# Designing a minibinder against a Rap1a immunity protein

How can a small helical protein cover exposed hydrocarbon while accommodating the charges around it? That is the problem posed by this site on a Rap1a immunity protein domain-containing protein from Comamonas, where strands bearing leucine, isoleucine and phenylalanine lie among acidic, basic and polar residues. All structures and binding effects here are model predictions, not experimental findings.

Target sequence: MKTFISILMLLACGAVAAQPAPKLNERLLRAALEDSLKDADSAKFKNIRYKPSEVGLWKMCGQVNAKNGYGAYSGFERFIGFAIKNQGEPLQYLVLSIGEAAESLCAKDGLN

Starting binder, 64 residues: SNDRIRKIVFIFKSFLGSSDKQAAKFLSILESGDESTVNEILEIFEYTIKEYLEKRKAKEEKKQ

Predicted starting complex, target first:
């Protein structure tokens, strides 16, 4: 009898869990990185992870590798930012940090 | 406040090398987001600045 009430309360808490992140749009993510990369159009991505922040907003971590000023890929770097999707509005990305600080912050949140 | 938000945007542009377009998106989130969103962004900046200063301090010690 008492155990059934506890199970229902756990299920109700799960029902208010965060909404799923939007599908990755690599073209929009490249556009968000144009200021940070020499050749954002060449960018390759892997290990994209999300953590809900509020409705329509997800903390985002991932790895990016793009061609440098000599046209060569030099390796994947960590980045941290947000994915933004409000009802009736287009998907947007905001990248806040690339490199060692992003690597540390993403690891701290278990998003590495 | 608007003053705190402007300071955060200034640091974002100056320290992290962001364009006016990214700064505008950043400002929009800060103006429309709740306190928890602002606190997450402040954590990112605090951690980024802290590690940068630690690296600079270590570089100066190697110079000695």
């Amino acid at each position: 009898m008492k155990t059934f009430i506890s199970i229902l309360m756990l299920l109700a808490c799960g029902a208010v869990a965060a909404q799923p992140a939007p599908k990755l749009n690599e073209r929009l993510l490249r556009a968000a990185l144009e200021d940070s990369l020499k050749d954002a159009d060449s960018a390759k991505f892997k290990n994209i992870r999300y953590k809900p922040s509020e409705v329509g907003l997800w903390k985002m971590c991932g790895q990016v590798n793009a061609k440098n000023g000599y046209g060569a890929y030099s390796g994947f770097e960590r980045f941290i930012g947000f994915a933004i999707k409000n009802q009736g509005e287009p998907l947007q990305y905001l990248v806040l940090s690339i490199g060692e600080a992003a690597e540390s912050l993403c690891a701290k949140d278990g998003l590495n | 406040s608007n003053d705190r938000i402007r300071k955060i945007v200034f640091i974002f542009k100056s320290f992290l090398g962001s364009s006016d377009k990214q700064a505008a998106k950043f400002l929009s989130i800060l103006e429309s987001g709740d306190e928890s969103t602002v606190n997450e962004i402040l954590e990112i900046f605090e951690y980024t600045i802290k590690e940068y200063l630690e690296k600079r301090k270590a570089k100066e010690e190697k110079k000695q």

Each mutant is built on the reference, the best design so far, and compared with it. Replacements are always in the binder, and target residues are identified as such.

## The third helix and the loop before it

Is this binder predicted to be improved by I44A?

Result: It appears not; binding worsens greatly, and the reference stays. I44, in the third helix, rests against target I80, L96 and L105, whereas the alanine mutant cannot be placed reliably on the target. A methyl group is probably too small to fill this hydrophobic patch.

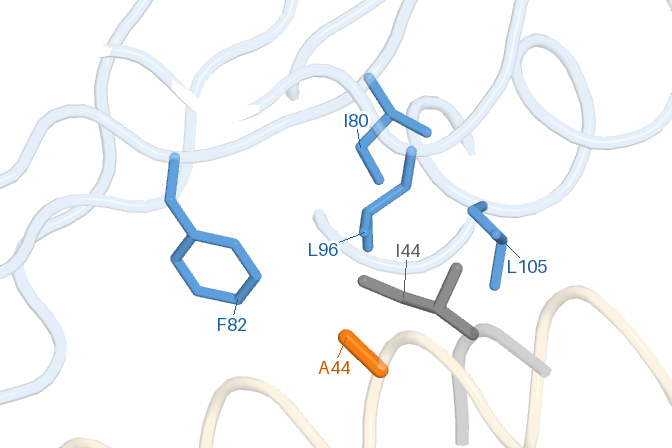
I44A beside target I80, F82, L96 and L105, with the old side chain gray, the new one orange and target residues blue. The close-ups each come from a single predicted structure, whose polar contacts are dashed; the text follows the consensus of the predictions, so the two can differ.

Does D34Q+E40K make this a better binder in the model?

Result: No, a worse one, and the pair is dropped. Loop residue D34 makes a backbone hydrogen bond to target E54, despite their like charges. E40 hydrogen-bonds to target S53 and lies against target K59. The mutant's position is uncertain. Lysine may be repelled by target K59, but neither replacement can be blamed alone.

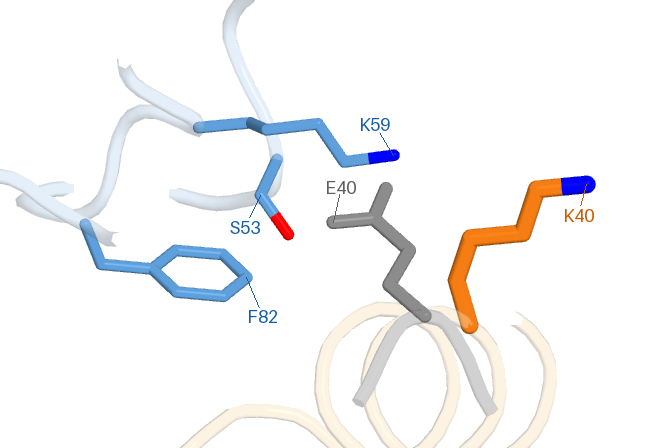
E40K, laid onto the earlier design's pose, near target S53, K59 and F82.

Is the E40L mutant expected to bind worse than the reference?

Result: Yes, far worse, so E40 stays. No dependable binding arrangement emerges. Leucine can neither hydrogen-bond to target S53 nor complement the charge of target K59, which suggests that this spot needs a polar, preferably acidic, partner.

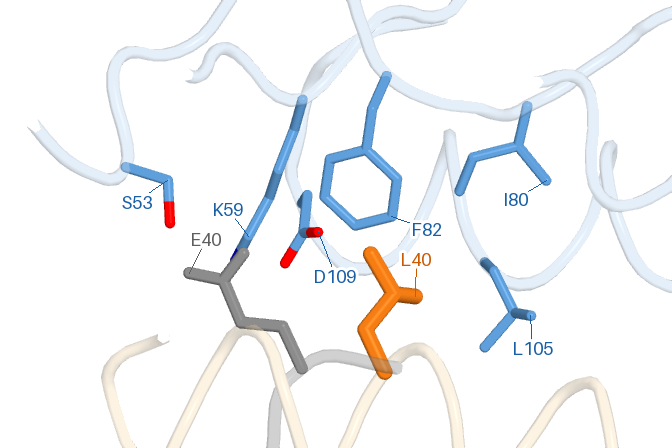
E40L among target S53, K59, F82 and D109.

## The first two helices and nearby positions

Is this binder predicted to be improved by F12A+K25V?

Result: It appears so, and this mutant becomes the reference. In the first helix, alanine gives up the contact F12 makes with target L96. In the second, K25 only grazes target Q92, Y93 and L94, while valine settles against target I84 and Q92. Binder Q22 trades its hydrogen bond to the backbone of target A32 for bonds to the backbone of target Y93 and V95, and binder T37 gains contact with target F82. A nonpolar residue at 25 plausibly suits the strands, though the two effects are not separated.

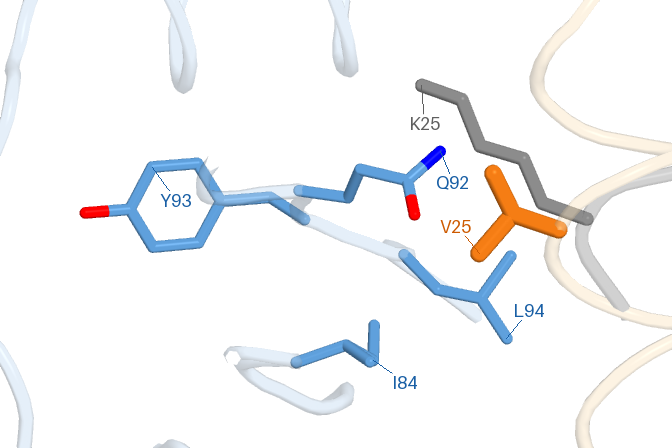
K25V beside target I84, Q92, Y93 and L94.

Does G33D+I44L make this a better binder in the model?

Result: No, a far worse one, and it is discarded. Loop residue G33 skims target E54, and I44 occupies its hydrophobic patch, but the mutant has no trustworthy placement. Aspartate could be repelled by target E54, or leucine, which branches differently from isoleucine, could fit poorly.

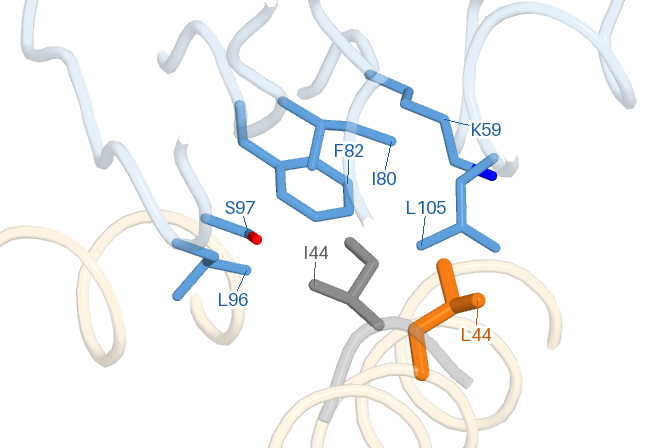
I44L, laid onto the earlier design's pose, near target I80, F82, L96 and L105.

Is the D20E+Q22H mutant expected to bind worse than the reference?

Result: Yes, it is worse, and the reference is kept. Neither acid at position 20 has a lasting target contact. Q22, also in the second helix, touches target A32 and L94 and hydrogen-bonds to the backbone of target Y93 and V95. Histidine retains only the A32 contact, and binder V25 loses target Q92. The likely cause is that a rigid ring cannot reproduce the bonds of glutamine's amide, although Q22H is not tested alone.

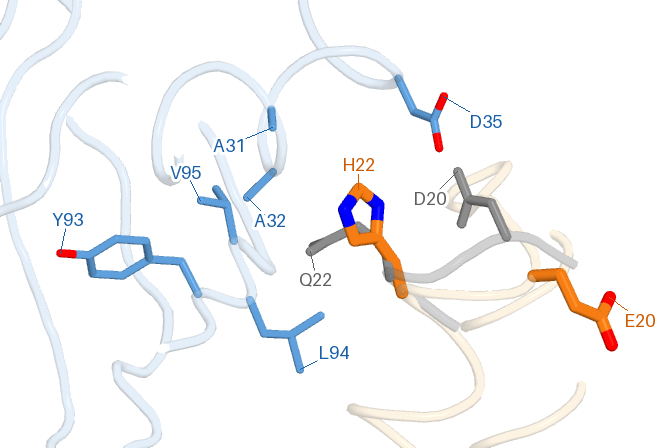
Q22H and D20E, with target A32, Y93, L94 and V95.

## The middle of the third helix

Is this binder predicted to be improved by E43I+I44L?

Result: It appears not; binding worsens greatly, so neither replacement is kept. E43 touches target L105 and forms a salt bridge with target K108, next to the hydrophobic contacts of I44. The model cannot settle on how the mutant sits. Isoleucine at 43 cannot form that bridge, and I44L now appears in two heavy losses, making both suspect.

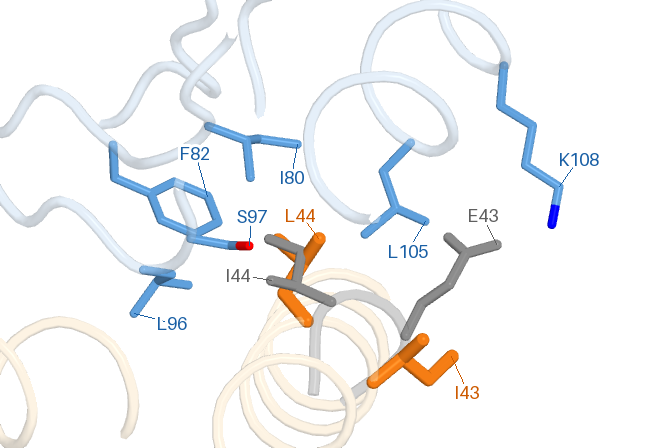
I44L and E43I near target I80, L96, L105 and K108.

Does F45M make this a better binder in the model?

Result: Yes, it does, and M45 enters the reference. Phenylalanine hardly reaches target L96, while methionine nestles against it. The flexible chain presumably follows the surface better than a ring can. The gain comes even though binder V25 loses contact with target Q92 and binder Y47 with target S104.

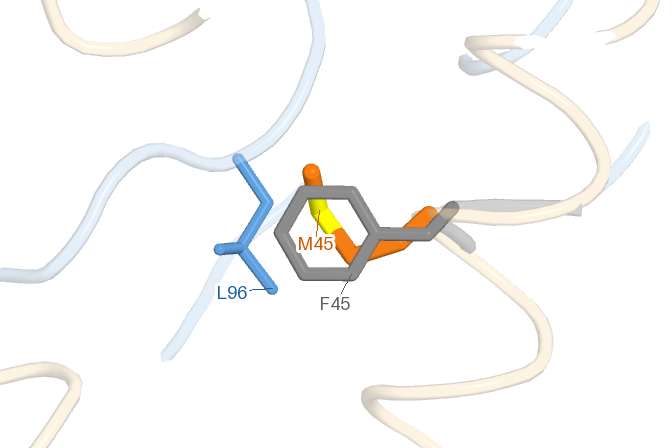
F45M beside target L96.

## Across the second and third helices

Is the Q22R+T37S mutant expected to bind worse than the reference?

Result: Yes, far worse, and it is set aside. Arginine keeps the hydrogen bond to the backbone of target V95 and adds one to target S36, but loses glutamine's contacts with target A32, Y93 and L94. In the third helix, serine preserves threonine's hydrogen bonds to target S53 and E54 but, lacking the methyl group, leaves target F82. Binder I44 and Y47 gain contacts while V25 and E43 lose some. Poorer fit at either replaced position could explain the decline.

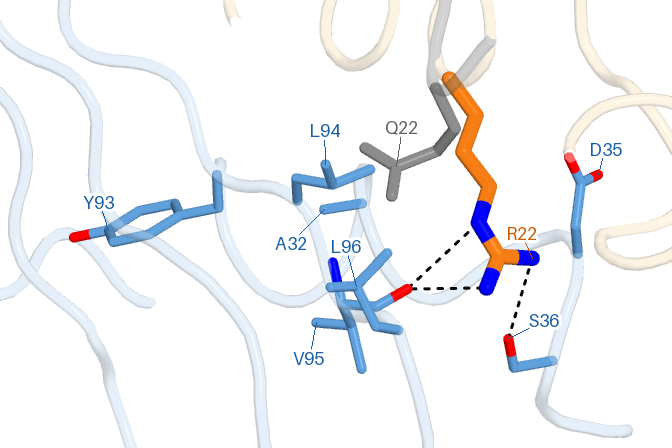
Q22R near target A32, S36, Y93, L94 and V95.

Is this binder predicted to be improved by D34G+Y47M?

Result: It appears not; binding worsens, and the reference stands. Glycine keeps the backbone hydrogen bond to target E54 and removes the like charge, but no longer rests against that residue. Methionine at 47, in the third helix, touches target L105 as tyrosine does. Binder E40 loses its hydrogen bond to target S53. Glycine may loosen the loop, though the pairing leaves the cause open.

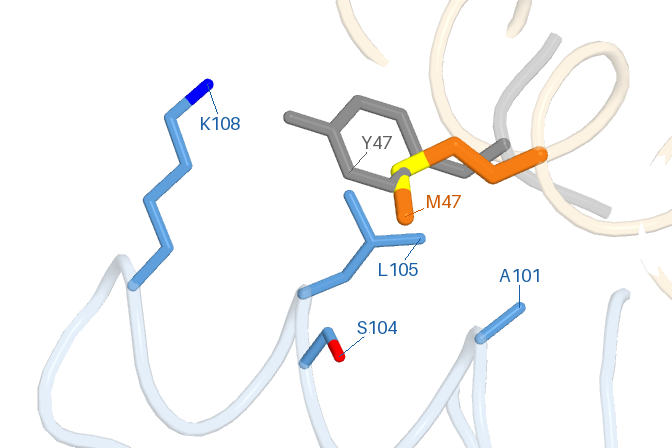
Y47M near target A101, S104, L105 and K108.

Does S18M+I29V make this a better binder in the model?

Result: Yes, it does, and both are carried forward. In the first loop, S18 brushes target D35, while methionine lightly meets target L94, V95 and L96. In the second helix, valine retains isoleucine's contacts with target L57 and I84. Binder V25 loses target I84, and binder T37 loses target F82. These contacts do not explain the improvement.

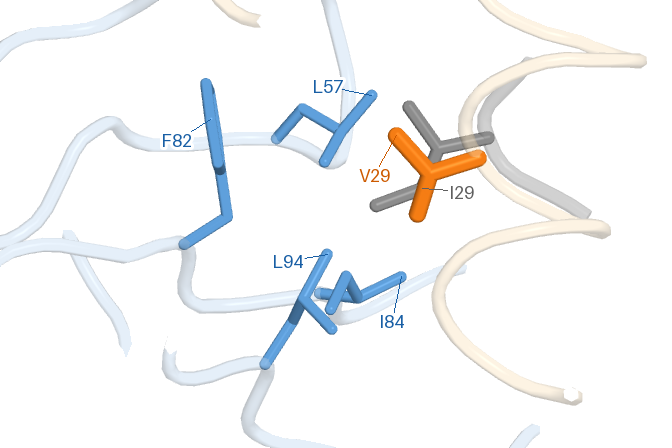
I29V beside target L57, F82, I84 and L94.

Is the V25A+E43L mutant expected to bind worse than the reference?

Result: Yes, far worse, so V25 and E43 remain. In the reference, V25 leans on target L94, and E43 touches target L105 and pairs with target K108. The mutant's binding mode is unresolved. Alanine offers less nonpolar surface and leucine cannot form the salt bridge, so either may contribute.

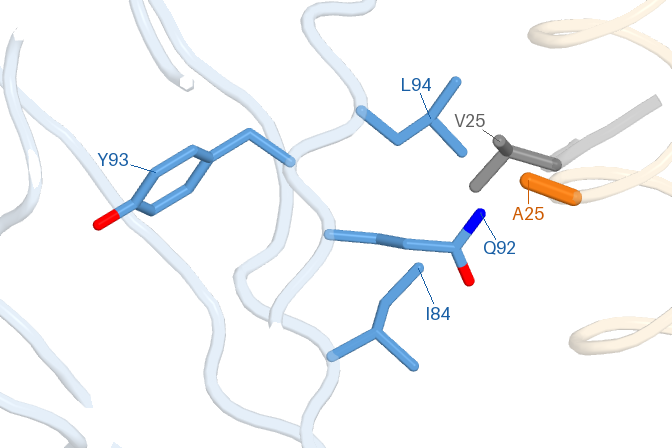
V25A near target I84, Q92, Y93 and L94.

Is this binder predicted to be improved by V25L+G33K?

Result: It appears so, and this mutant is the new reference. Leucine extends valine's contact with target L94 to target I84 and Q92. Where glycine only skims target E54, lysine lies along target E54 and L57, bringing positive charge near an acid. Binder T37 and Y47 gain contact with target E54 and A101, respectively. Against this, binder V29 leaves target L57, binder T37 and E40 lose their hydrogen bonds to target S53, and E40 nears the like-charged target D109. Broader coverage probably outweighs these costs, with the credit undivided between the replacements.

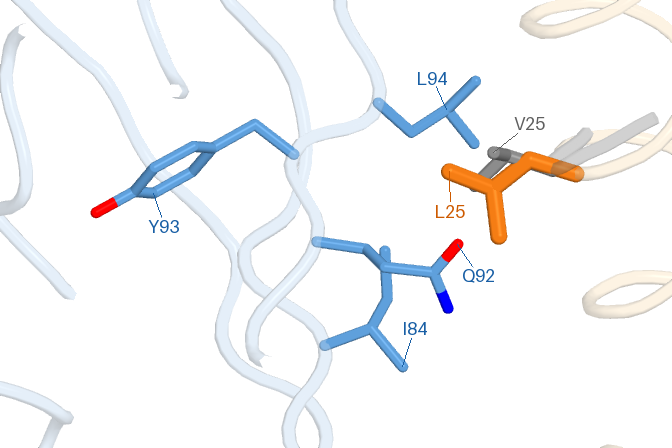
V25L beside target I84, Q92, Y93 and L94.

## Around the rim

Does S19R make this a better binder in the model?

Result: No, a worse one, and serine stays. S19, in the first loop, touches and hydrogen-bonds to target D35. Arginine also touches it, with a backbone hydrogen bond and a salt bridge, so the contacts alone do not account for the loss. Perhaps the charge pair fails to repay the cost of immobilizing a long side chain and stripping away its water.

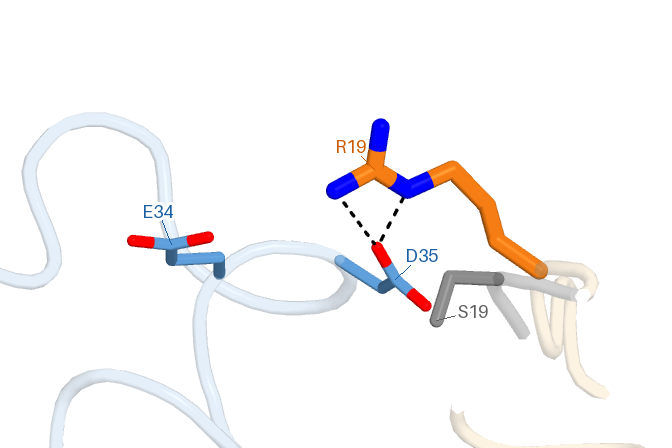
S19R near target E34 and D35.

Is the E31D+Y47M mutant expected to bind worse than the reference?

Result: No, it is about equivalent, and the reference is unchanged. Position 31, in the second helix, stays clear of the target with either acid. Y47 now spans target A101, S104 and L105, while methionine touches only L105, and binder E51 gains a hydrogen bond to the backbone of target E100. The ring seems dispensable here, hinting that D34G drives the earlier D34G+Y47M loss, although the backgrounds differ.

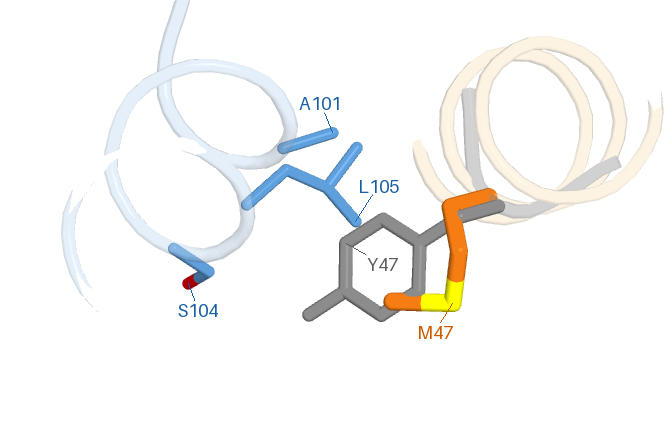
Y47M beside target A101, S104 and L105.

Is this binder predicted to be improved by A12Y?

Result: It appears so, and Y12 is adopted. Alanine makes no sustained target contact, whereas tyrosine lies against target L96 and hydrogen-bonds to its backbone, as binder F26 loses contact with that leucine. The starting phenylalanine also reaches target L96 but has no hydroxyl, so combining a ring with a hydrogen bond may be tyrosine's advantage.

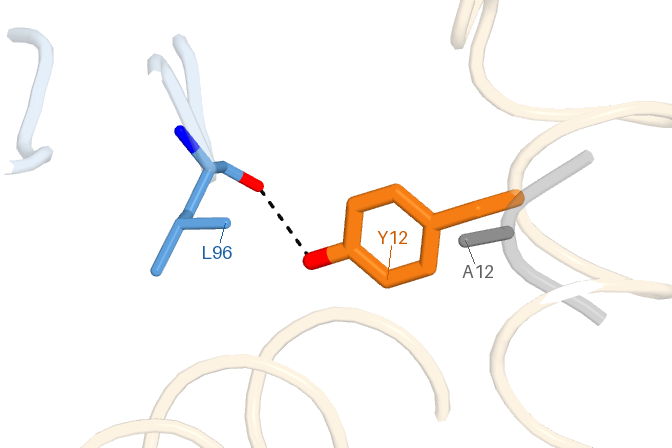
A12Y beside target L96.

## What this target wants from a binder

The best design overall carries F12Y+S18M+K25L+I29V+G33K+F45M. It is predicted to bind far better than the starting binder, with a confidently modelled interface.

Final sequence: SNDRIRKIVFIYKSFLGMSDKQAALFLSVLESKDESTVNEILEIMEYTIKEYLEKRKAKEEKKQ

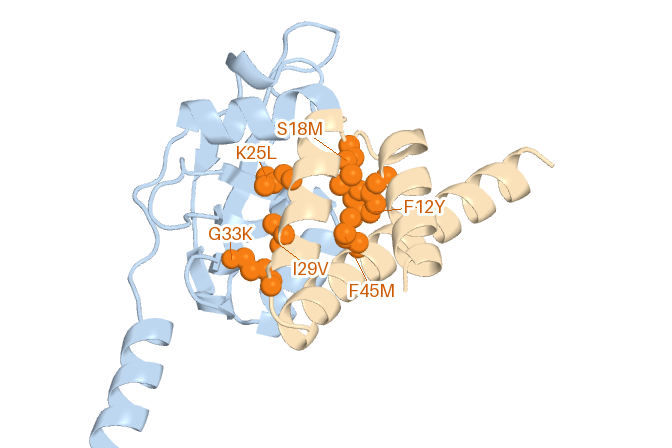
The final complex, with the target pale blue, the binder pale orange and side chains that differ from the start shown as orange spheres.

The predictions favor a well-filled hydrophobic center. Binder I44 covers target I80, F82, L96 and L105, joined by I41 at target F82 and flexible M45 at target L96. Binder L25, F26 and V29 extend the nonpolar cover over target I84 and L94.

Around that center, they favor polar groups with specific partners. Binder Y12 and Q22 hydrogen-bond to the target's strand backbone, and binder E40 forms a salt bridge with target K59. Binder K33, D34 and T37 gather around target E54, with K33 also hydrogen-bonding to target N86. Position 47 appears more tolerant, accepting tyrosine or methionine.

The clearest predicted changes to avoid are alanine at 44, leucine at 40 and arginine at 19, each tested alone. Leucine at 44, alanine at 25, lysine at 40, aspartate at 33, serine at 37, nonpolar residues at 43 and the replacements tried at 22 and 34 also warrant caution, though that evidence comes only from pairs.